# Mutating a nanobody against an acyl carrier protein

The target is an acyl carrier protein from Ruminococcus gnavus, or possibly one domain of it.

Target sequence: MRYRNMEIENEIRKIVCSHVDVVLDPDKIQNNGTFDLLGINSINFIRIIIELEEKYSCEFDIDMLSFDAYPNFGEFVKYVKSIVPEN

The binder is a 118-residue nanobody (VHH), which starts as: QVQLQESGGGLVQAGGSLRLSCAASGTISSFKTLGWYRQAPGKERELVAGIFRKRLLVYADSVKSRFTISRDNAKNTVYLQMNSLKPEDTAVYYCAAGESLRPFFDYWGQGTQVTVSS

Computed backbone of the complex, before any changes:
């Protein structure tokens, strides 16, 4: 369980970095960092969500498709972990 | 194969308005994504407005609050209302639709020219 949660967080970091226009080190994304400081916009955020949904066979709630729904990166990670299937 | 046909483009003065229409040969209520792209001479095609997951409205920052994407499922038509037009909005506008989210868009229209004079 704990190893899977760390693996999910690391994958989220990689996926976020792969969809922003700036070069960004996944390890340097801070949990209290905001998405607009990471170069996230509505378009690349949707791409991040779709990749996560495919990877983990999950579906975001409609209210959670906007990066404005997340105060910071850490809250995004918490949400994703909460919808990833246990199996 | 789904066919998309744009209409409503033309010449308009800065500050003016146009409404683009995109008629689809298939049922648009079944598409997960609908959108409008534009391409100005010498520039890359950019997404202007989209409807994702059938509900989420997304806009490029350069057109936010001025442009509105909408759809009429009964008429199988997607619209782009363009207000407060600027010369920078001059481009060929393309309608797009997608059945899946990878890629976002599977089908494209032929494009309609919008020209905004100063």
């Amino acid at each position: 369980m704990r190893y899977r949660n760390m693996e999910i967080e690391n994958e989220i970091r990689k996926i976020v970095c792969s969809h922003v226009d700036v070069v960004l080190d996944p390890d340097k994304i801070q949990n209290n960092g905001t998405f607009d400081l990471l170069g996230i916009n509505s378009i690349n955020f949707i791409r991040i969500i779709i990749e996560l949904e495919e990877k983990y066979s999950c579906e975001f709630d409609i209210d959670m498709l906007s990066f404005d729904a997340y105060p910071n990166f850490g809250e995004f990670v918490k949400y994703v972990k909460s919808i990833v299937p246990e199996n | 194969q789904v066919q998309l046909q744009e209409s409503g483009g033309g010449l308009v003065q800065a500050g003016g308005s146009l409404r683009l229409s995109c008629a689809a040969s298939g049922t648009i209520s079944s598409f997960k994504t609908l959108g409008w792209y534009r391409q100005a001479p010498g520039k890359e095609r950019e997404l202007v407005a989209g409807i994702f997951r059938k509900r989420l409205l997304v806009y490029a920052d350069s057109v936010k609050s001025r442009f509105t994407i909408s759809r009429d499922n009964a008429k199988n038509t997607v619209y782009l209302q363009m207000n407060s037009l600027k010369p920078e909005d001059t481009a060929v506008y393309y309608c797009a639709a997608g059945e899946s989210l990878r890629p976002f868009f599977d089908y494209w229209g032929q494009g309609t020219q919008v020209t905004v004079s100063s």

Residues are numbered sequentially along each chain, not by an antibody scheme. The site on the target comprises helical residues S42, I43, I46, R47, I50, E53 and E54, and loop residues N41, E59, F60, I62, D63, L65 and S66. All structures and outcomes here are computed predictions, not measurements. Each design adds one mutation to the current lead, the best design so far.

## Design 1: L101Y

Binder L101, in the CDR3 loop, becomes a larger, aromatic tyrosine. The starting nanobody has no reliable placement on the target, so the leucine's contacts are unknown. In the model, L101Y renders the binder no more or less sticky. The placement stays uncertain, leaving nothing structural to interpret, and the mutation is dropped.

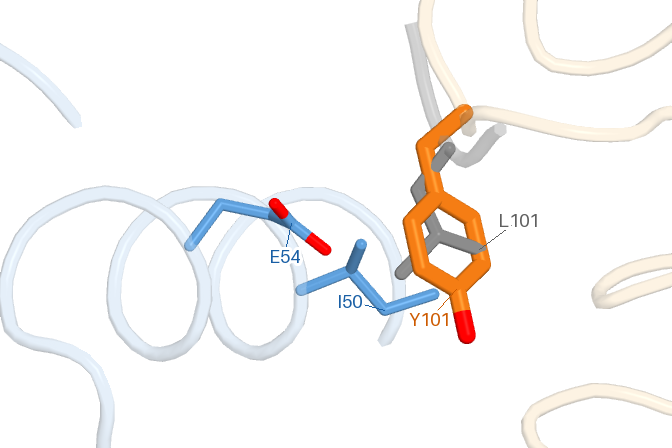
L101Y near target I50 and E54, with the old binder laid onto the new pose, the old side chain gray, the new one orange and target residues blue. In every panel, a dashed line is a polar contact in that particular model; some don't hold up in repeat predictions, and the text doesn't count them.

## Design 2: F52D

In CDR2, binder F52, whose contacts are likewise unknown, becomes a small, negative aspartate. Relative to the current lead, F52D is predicted to be detrimental to binding. This variant cannot be placed reliably either, so the loss of a useful hydrophobic surface is only a guess. F52 stays.

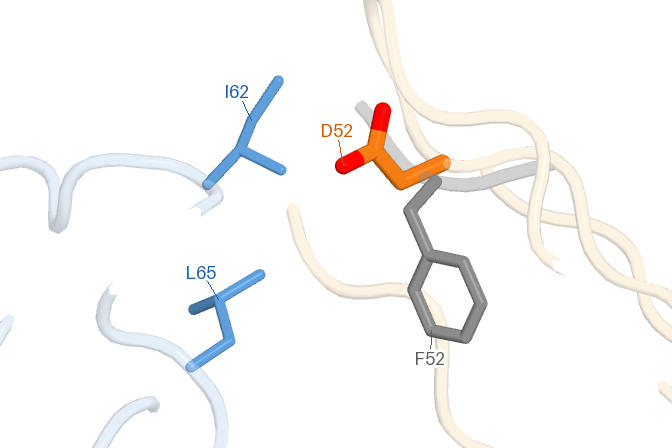
F52D near target I62 and L65, with the old binder laid onto the new pose.

## Design 3: P103L

Binder P103, a CDR3 proline with no assignable contacts, becomes leucine. If P103L is engineered in, the target is expected to find the binder a tighter partner. A pose now emerges, with L103 resting against target I46. Leucine probably offers this hydrophobic helix residue more surface, and removing proline may also free the loop's backbone. This design becomes the current lead.

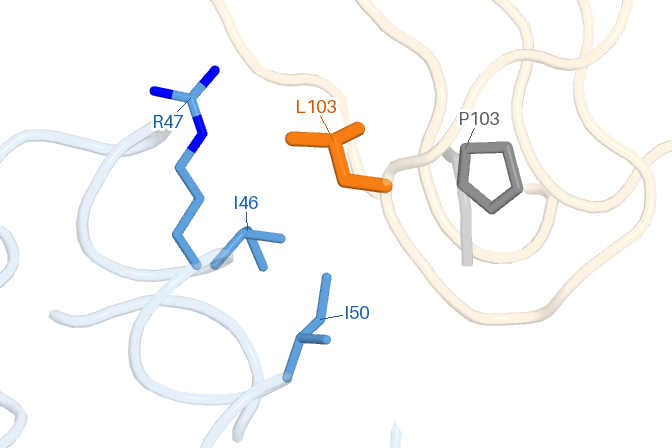
P103L beside target I46, R47 and I50, with the old binder laid onto the new pose.

## Design 4: E99K

Binder E99 in CDR3 makes no consistent contact with the target, and lysine reverses its charge. As modelled, E99K leaves the binder less sticky. The lysine finds no steady partner either, so direct contacts do not explain the loss. E99 is retained.

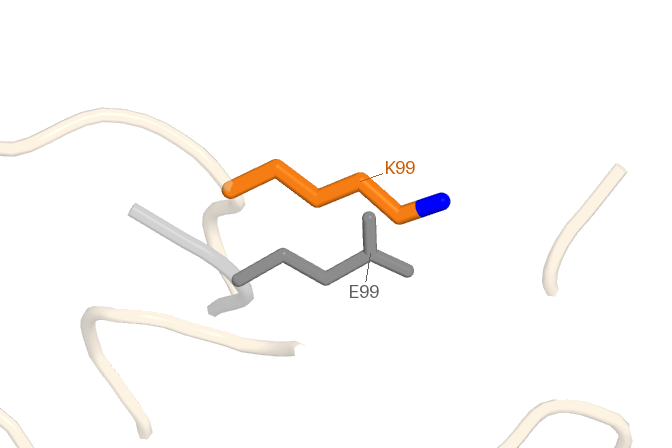
E99K, with no target residue close enough to be drawn.

## Design 5: Y59H

Binder Y59 in CDR2, which makes a backbone hydrogen bond to target S42, becomes histidine. The prediction is that Y59H is neutral for binding. H59 makes the same bond, which plausibly explains the tolerance: a backbone interaction need not depend on the side chain. The current lead keeps its tyrosine.

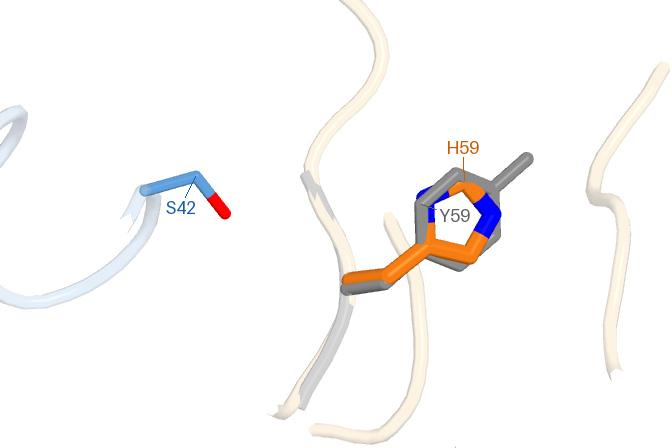
Y59H beside target S42.

## Design 6: F104E

Binder F104, a CDR3 phenylalanine with no lasting target contact, becomes a negative glutamate. With F104E, the target is predicted to find the binder a far tighter partner. E104 has no lasting contact either, so the contacts leave this large gain unexplained. An effect on loop shape is one possibility. F104E is carried forward with P103L.

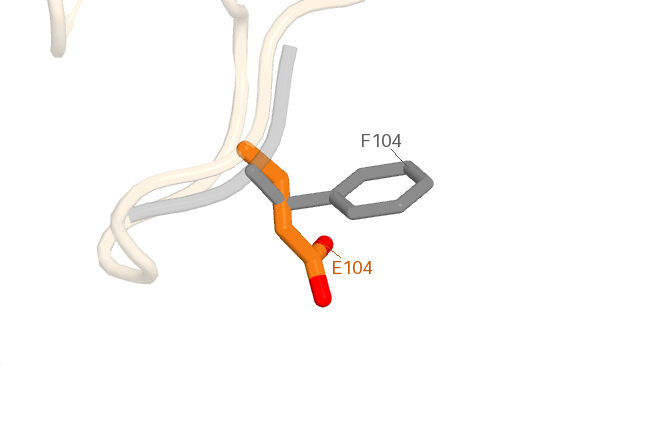
F104E, with no target residue near enough to show.

## Design 7: K32N

In CDR1, binder K32 has no steady hold on the target and is replaced by neutral asparagine. In the prediction, K32N makes the binder stickier. N32 gains no partner of its own, but the packing of binder L103 against target I46, seen earlier with P103L, appears afresh. The benefit may therefore be indirect. The current lead is now K32N/P103L/F104E.

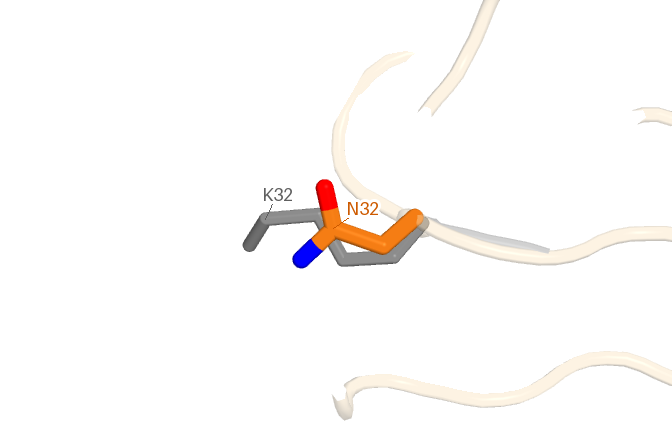
K32N, with no target residue within drawing distance.

## Design 8: F52Y

In the current lead, binder F52 nestles against target I46, I50 and L65. Tyrosine adds a hydroxyl to its ring. F52Y is computed to be detrimental to binding. Y52 touches the same residues, so no lost contact accounts for this. A likely cost is placing a polar group among hydrophobic side chains that cannot hydrogen-bond to it. F52 stays.

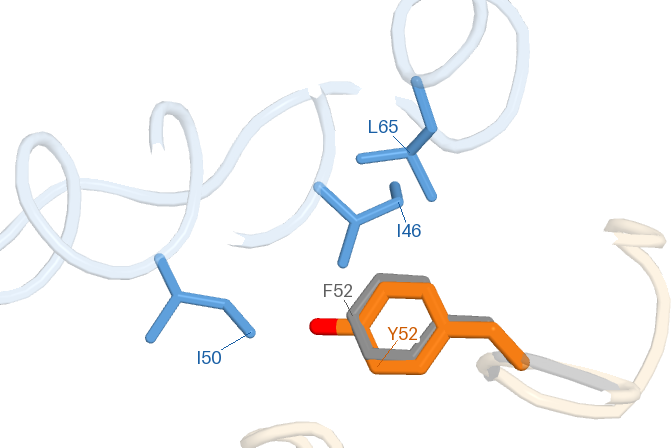
F52Y among target I46, I50 and L65.

## Design 9: L101W

Binder L101, which only grazes target I50 and E59, becomes tryptophan. If L101W is introduced, the target is expected to find the binder a looser partner. Yet W101 lies against E59 and hydrogen-bonds to it. Perhaps accommodating a bulky ring beside this acidic loop residue costs more than the new bond returns. The mutation is discarded.

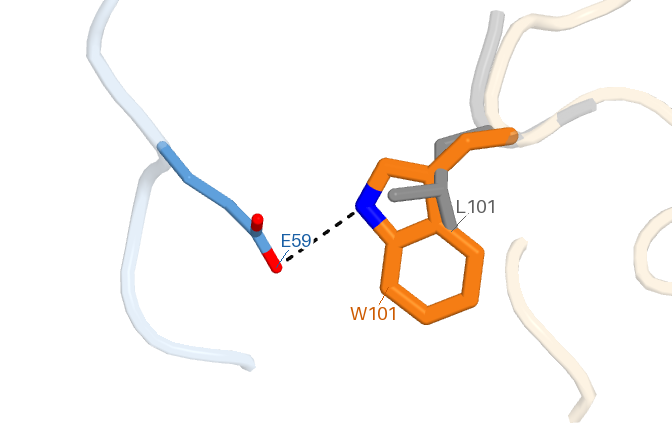
L101W beside target E59.

## Design 10: F52W

Binder F52, seated on target I46, I50 and L65, now becomes the larger tryptophan. In the model, F52W renders the binder less sticky. W52 keeps those contacts and reaches target I49, while binder V58 gains contact with I46. More contacts need not mean a better fit. With aspartate and tyrosine also faring worse, this patch seems to prefer a nonpolar ring of phenylalanine's size, and F52 remains.

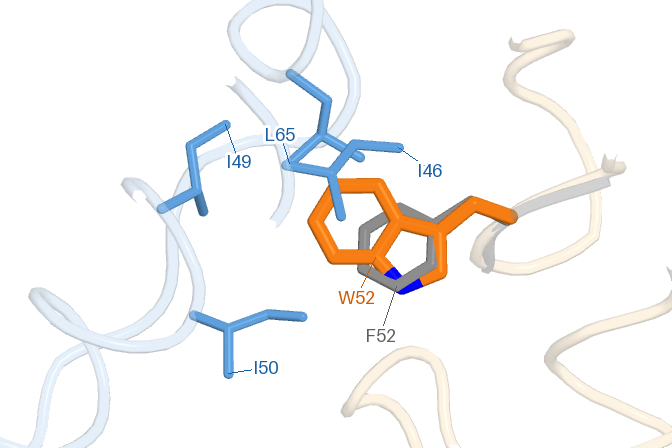
F52W among target I46, I49, I50 and L65.

## Design 11: L103G

Binder L103 leans on target I46 and R47, and glycine removes its side chain. Relative to the current lead, L103G is predicted to be highly detrimental to binding. G103 merely brushes R47 and I50. Elsewhere, binder F52 loses target L65, binder R55 loses its salt bridge to target D63, and binder D61 loses its hydrogen bond to target N41. These wider losses suggest that the leucine helps seat the whole nanobody. It is kept.

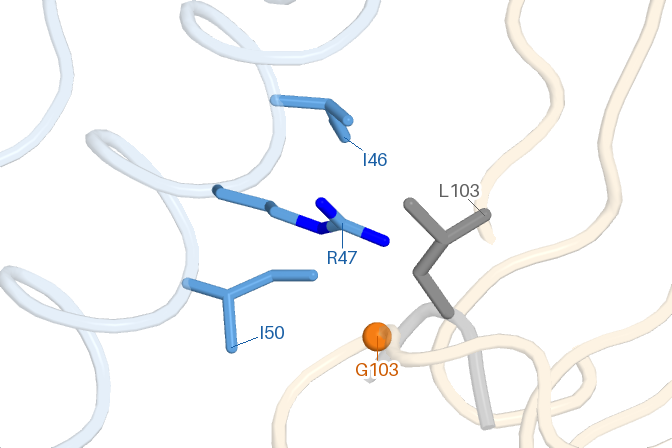
L103G beside target I46, R47 and I50.

## Design 12: L103W

The same binder leucine, against target I46 and R47, becomes tryptophan. With L103W built in, the target is expected to find the binder a looser partner. W103 still packs against I46 but no longer against R47, and binder V58 picks up I46. Binder Y59 loses its backbone bond to target S42, and binder D61 loses both its bond and its packing with target N41. The large ring probably shifts the binder. L103 stays, apparently a better fit than proline, glycine or tryptophan.

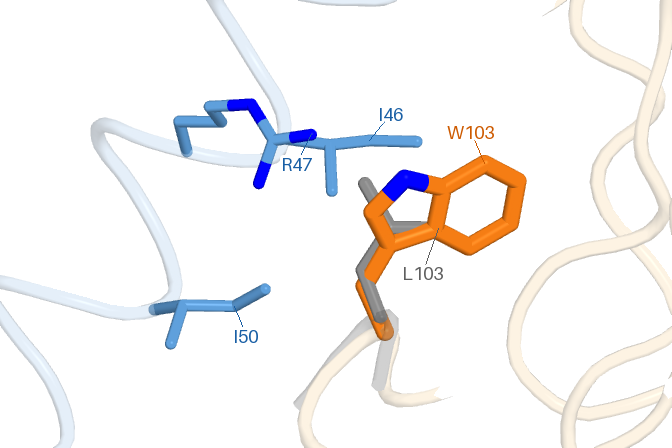
L103W beside target I46, R47 and I50.

## Design 13: L101R

Binder L101, in light contact with target I50 and E59, becomes a positive arginine. As modelled, L101R leaves the binder about as sticky as before. Both R101 and binder R53 gain salt bridges to E59. Such pairs can yield little, since charged groups give up favorable interactions with water to form them, and that may apply here. As with tyrosine and tryptophan, there is no gain, so L101 stays.

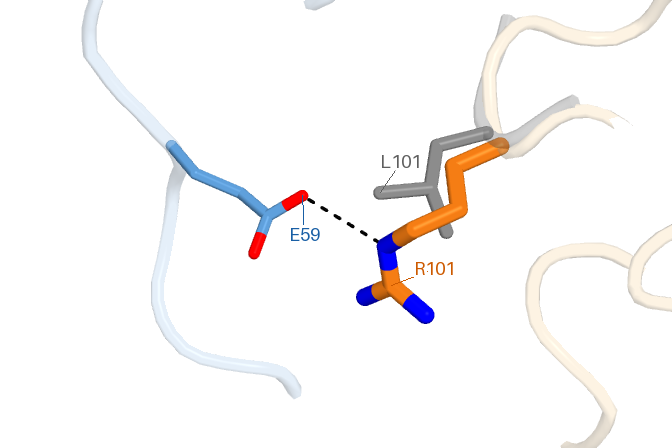
L101R beside target E59.

## Design 14: R102L

Binder R102 in CDR3 lies along target I50 and E54 and forms a salt bridge with E54. Leucine shortens it and removes the charge. R102L is predicted to be neutral for binding. L102 only skims those two residues, and the bridge is gone, suggesting that the arginine's contacts bring little net benefit. The current lead is unchanged.

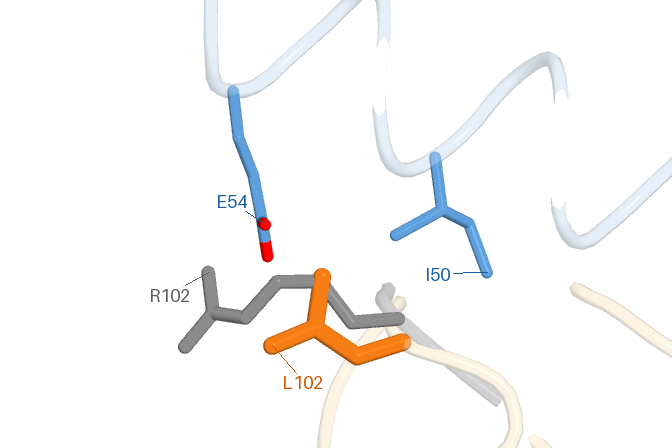
R102L beside target I50 and E54.

## Design 15: R53S

Binder R53 in CDR2 forms a salt bridge with target E53 and rests on target L65. It becomes a small, neutral serine. If R53S is engineered in, the target is expected to find the binder a far looser partner. The nanobody can no longer be placed with confidence. Arginine probably anchors it in two ways, pairing its charged tip with the glutamate and laying its long stem on the leucine. Serine is suited to neither, and R53 is retained.

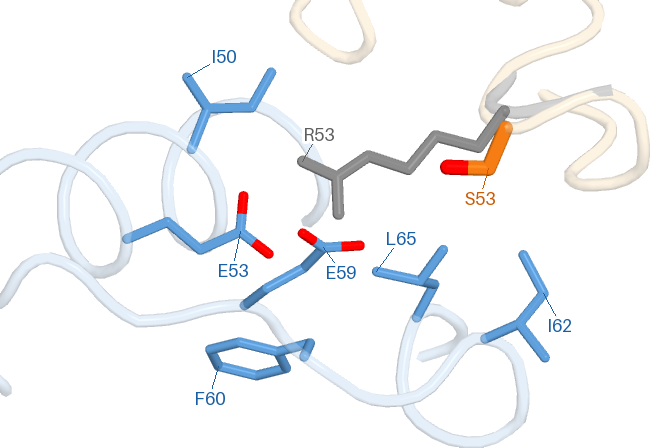
R53S near target I50, E53, E59, F60, I62 and L65, with the variant laid onto the earlier design's pose.

## Design 16: R55G

Binder R55 in CDR2, which touches target I62 and forms a salt bridge with target D63, becomes glycine. In the prediction, R55G makes the binder less sticky. G55 has no stable contact with the target. Losing both the charge pair and the packing is the likely cause, though added backbone flexibility may contribute. R55 stays.

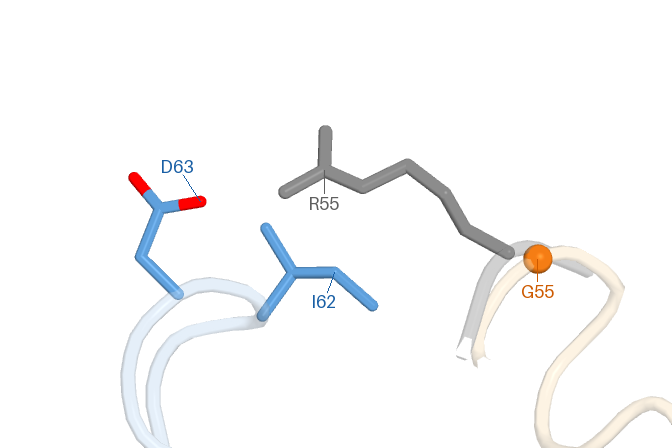
R55G beside target I62 and D63.

## The resulting nanobody: K32N/P103L/F104E

The best design overall is design 7, carrying K32N/P103L/F104E. It is predicted to bind far better than the starting nanobody, although confidence in its modelled interface is only moderate.

Final sequence: QVQLQESGGGLVQAGGSLRLSCAASGTISSFNTLGWYRQAPGKERELVAGIFRKRLLVYADSVKSRFTISRDNAKNTVYLQMNSLKPEDTAVYYCAAGESLRLEFDYWGQGTQVTVSS

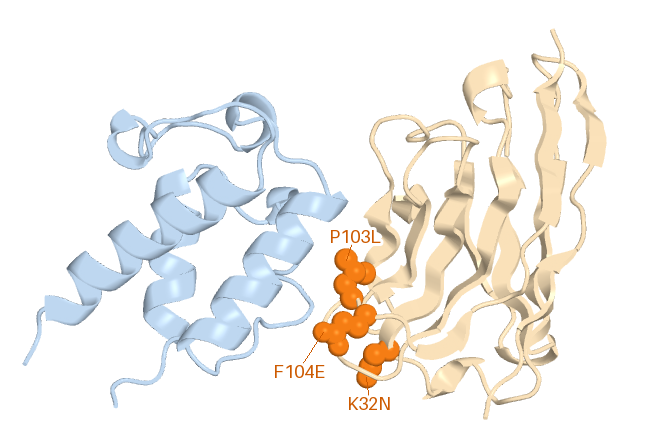
The whole final complex, with the target pale blue, the binder pale orange and the K32N/P103L/F104E side chains as orange spheres.

## What this target wants from a binder

The predictions favor well-sized hydrophobic side chains on the target patch around I46, I50 and L65: phenylalanine at binder position 52 and leucine at 103. Beside these, they favor long, positive side chains, above all binder R53 facing target E53, and also binder R55 facing target D63.

Further contacts complete the modelled interface. Binder L56 meets target I46 and L65, and binder V58 meets target S42 and I43. From the binder's framework, L47 touches target I43 and D61 hydrogen-bonds to target N41. These positions are never mutated, so their importance is untested. Binder position 59 tolerates histidine and 102 tolerates leucine, while extra bonds from 101 to target E59 bring no predicted gain.

Away from direct contact, the predictions favor glutamate at binder position 104 and asparagine at 32, for reasons that remain unclear. They disfavor lysine at 99, tryptophan at 52, 101 or 103, a polar group at 52, proline or glycine at 103, and trimming away the arginine at 53 or 55.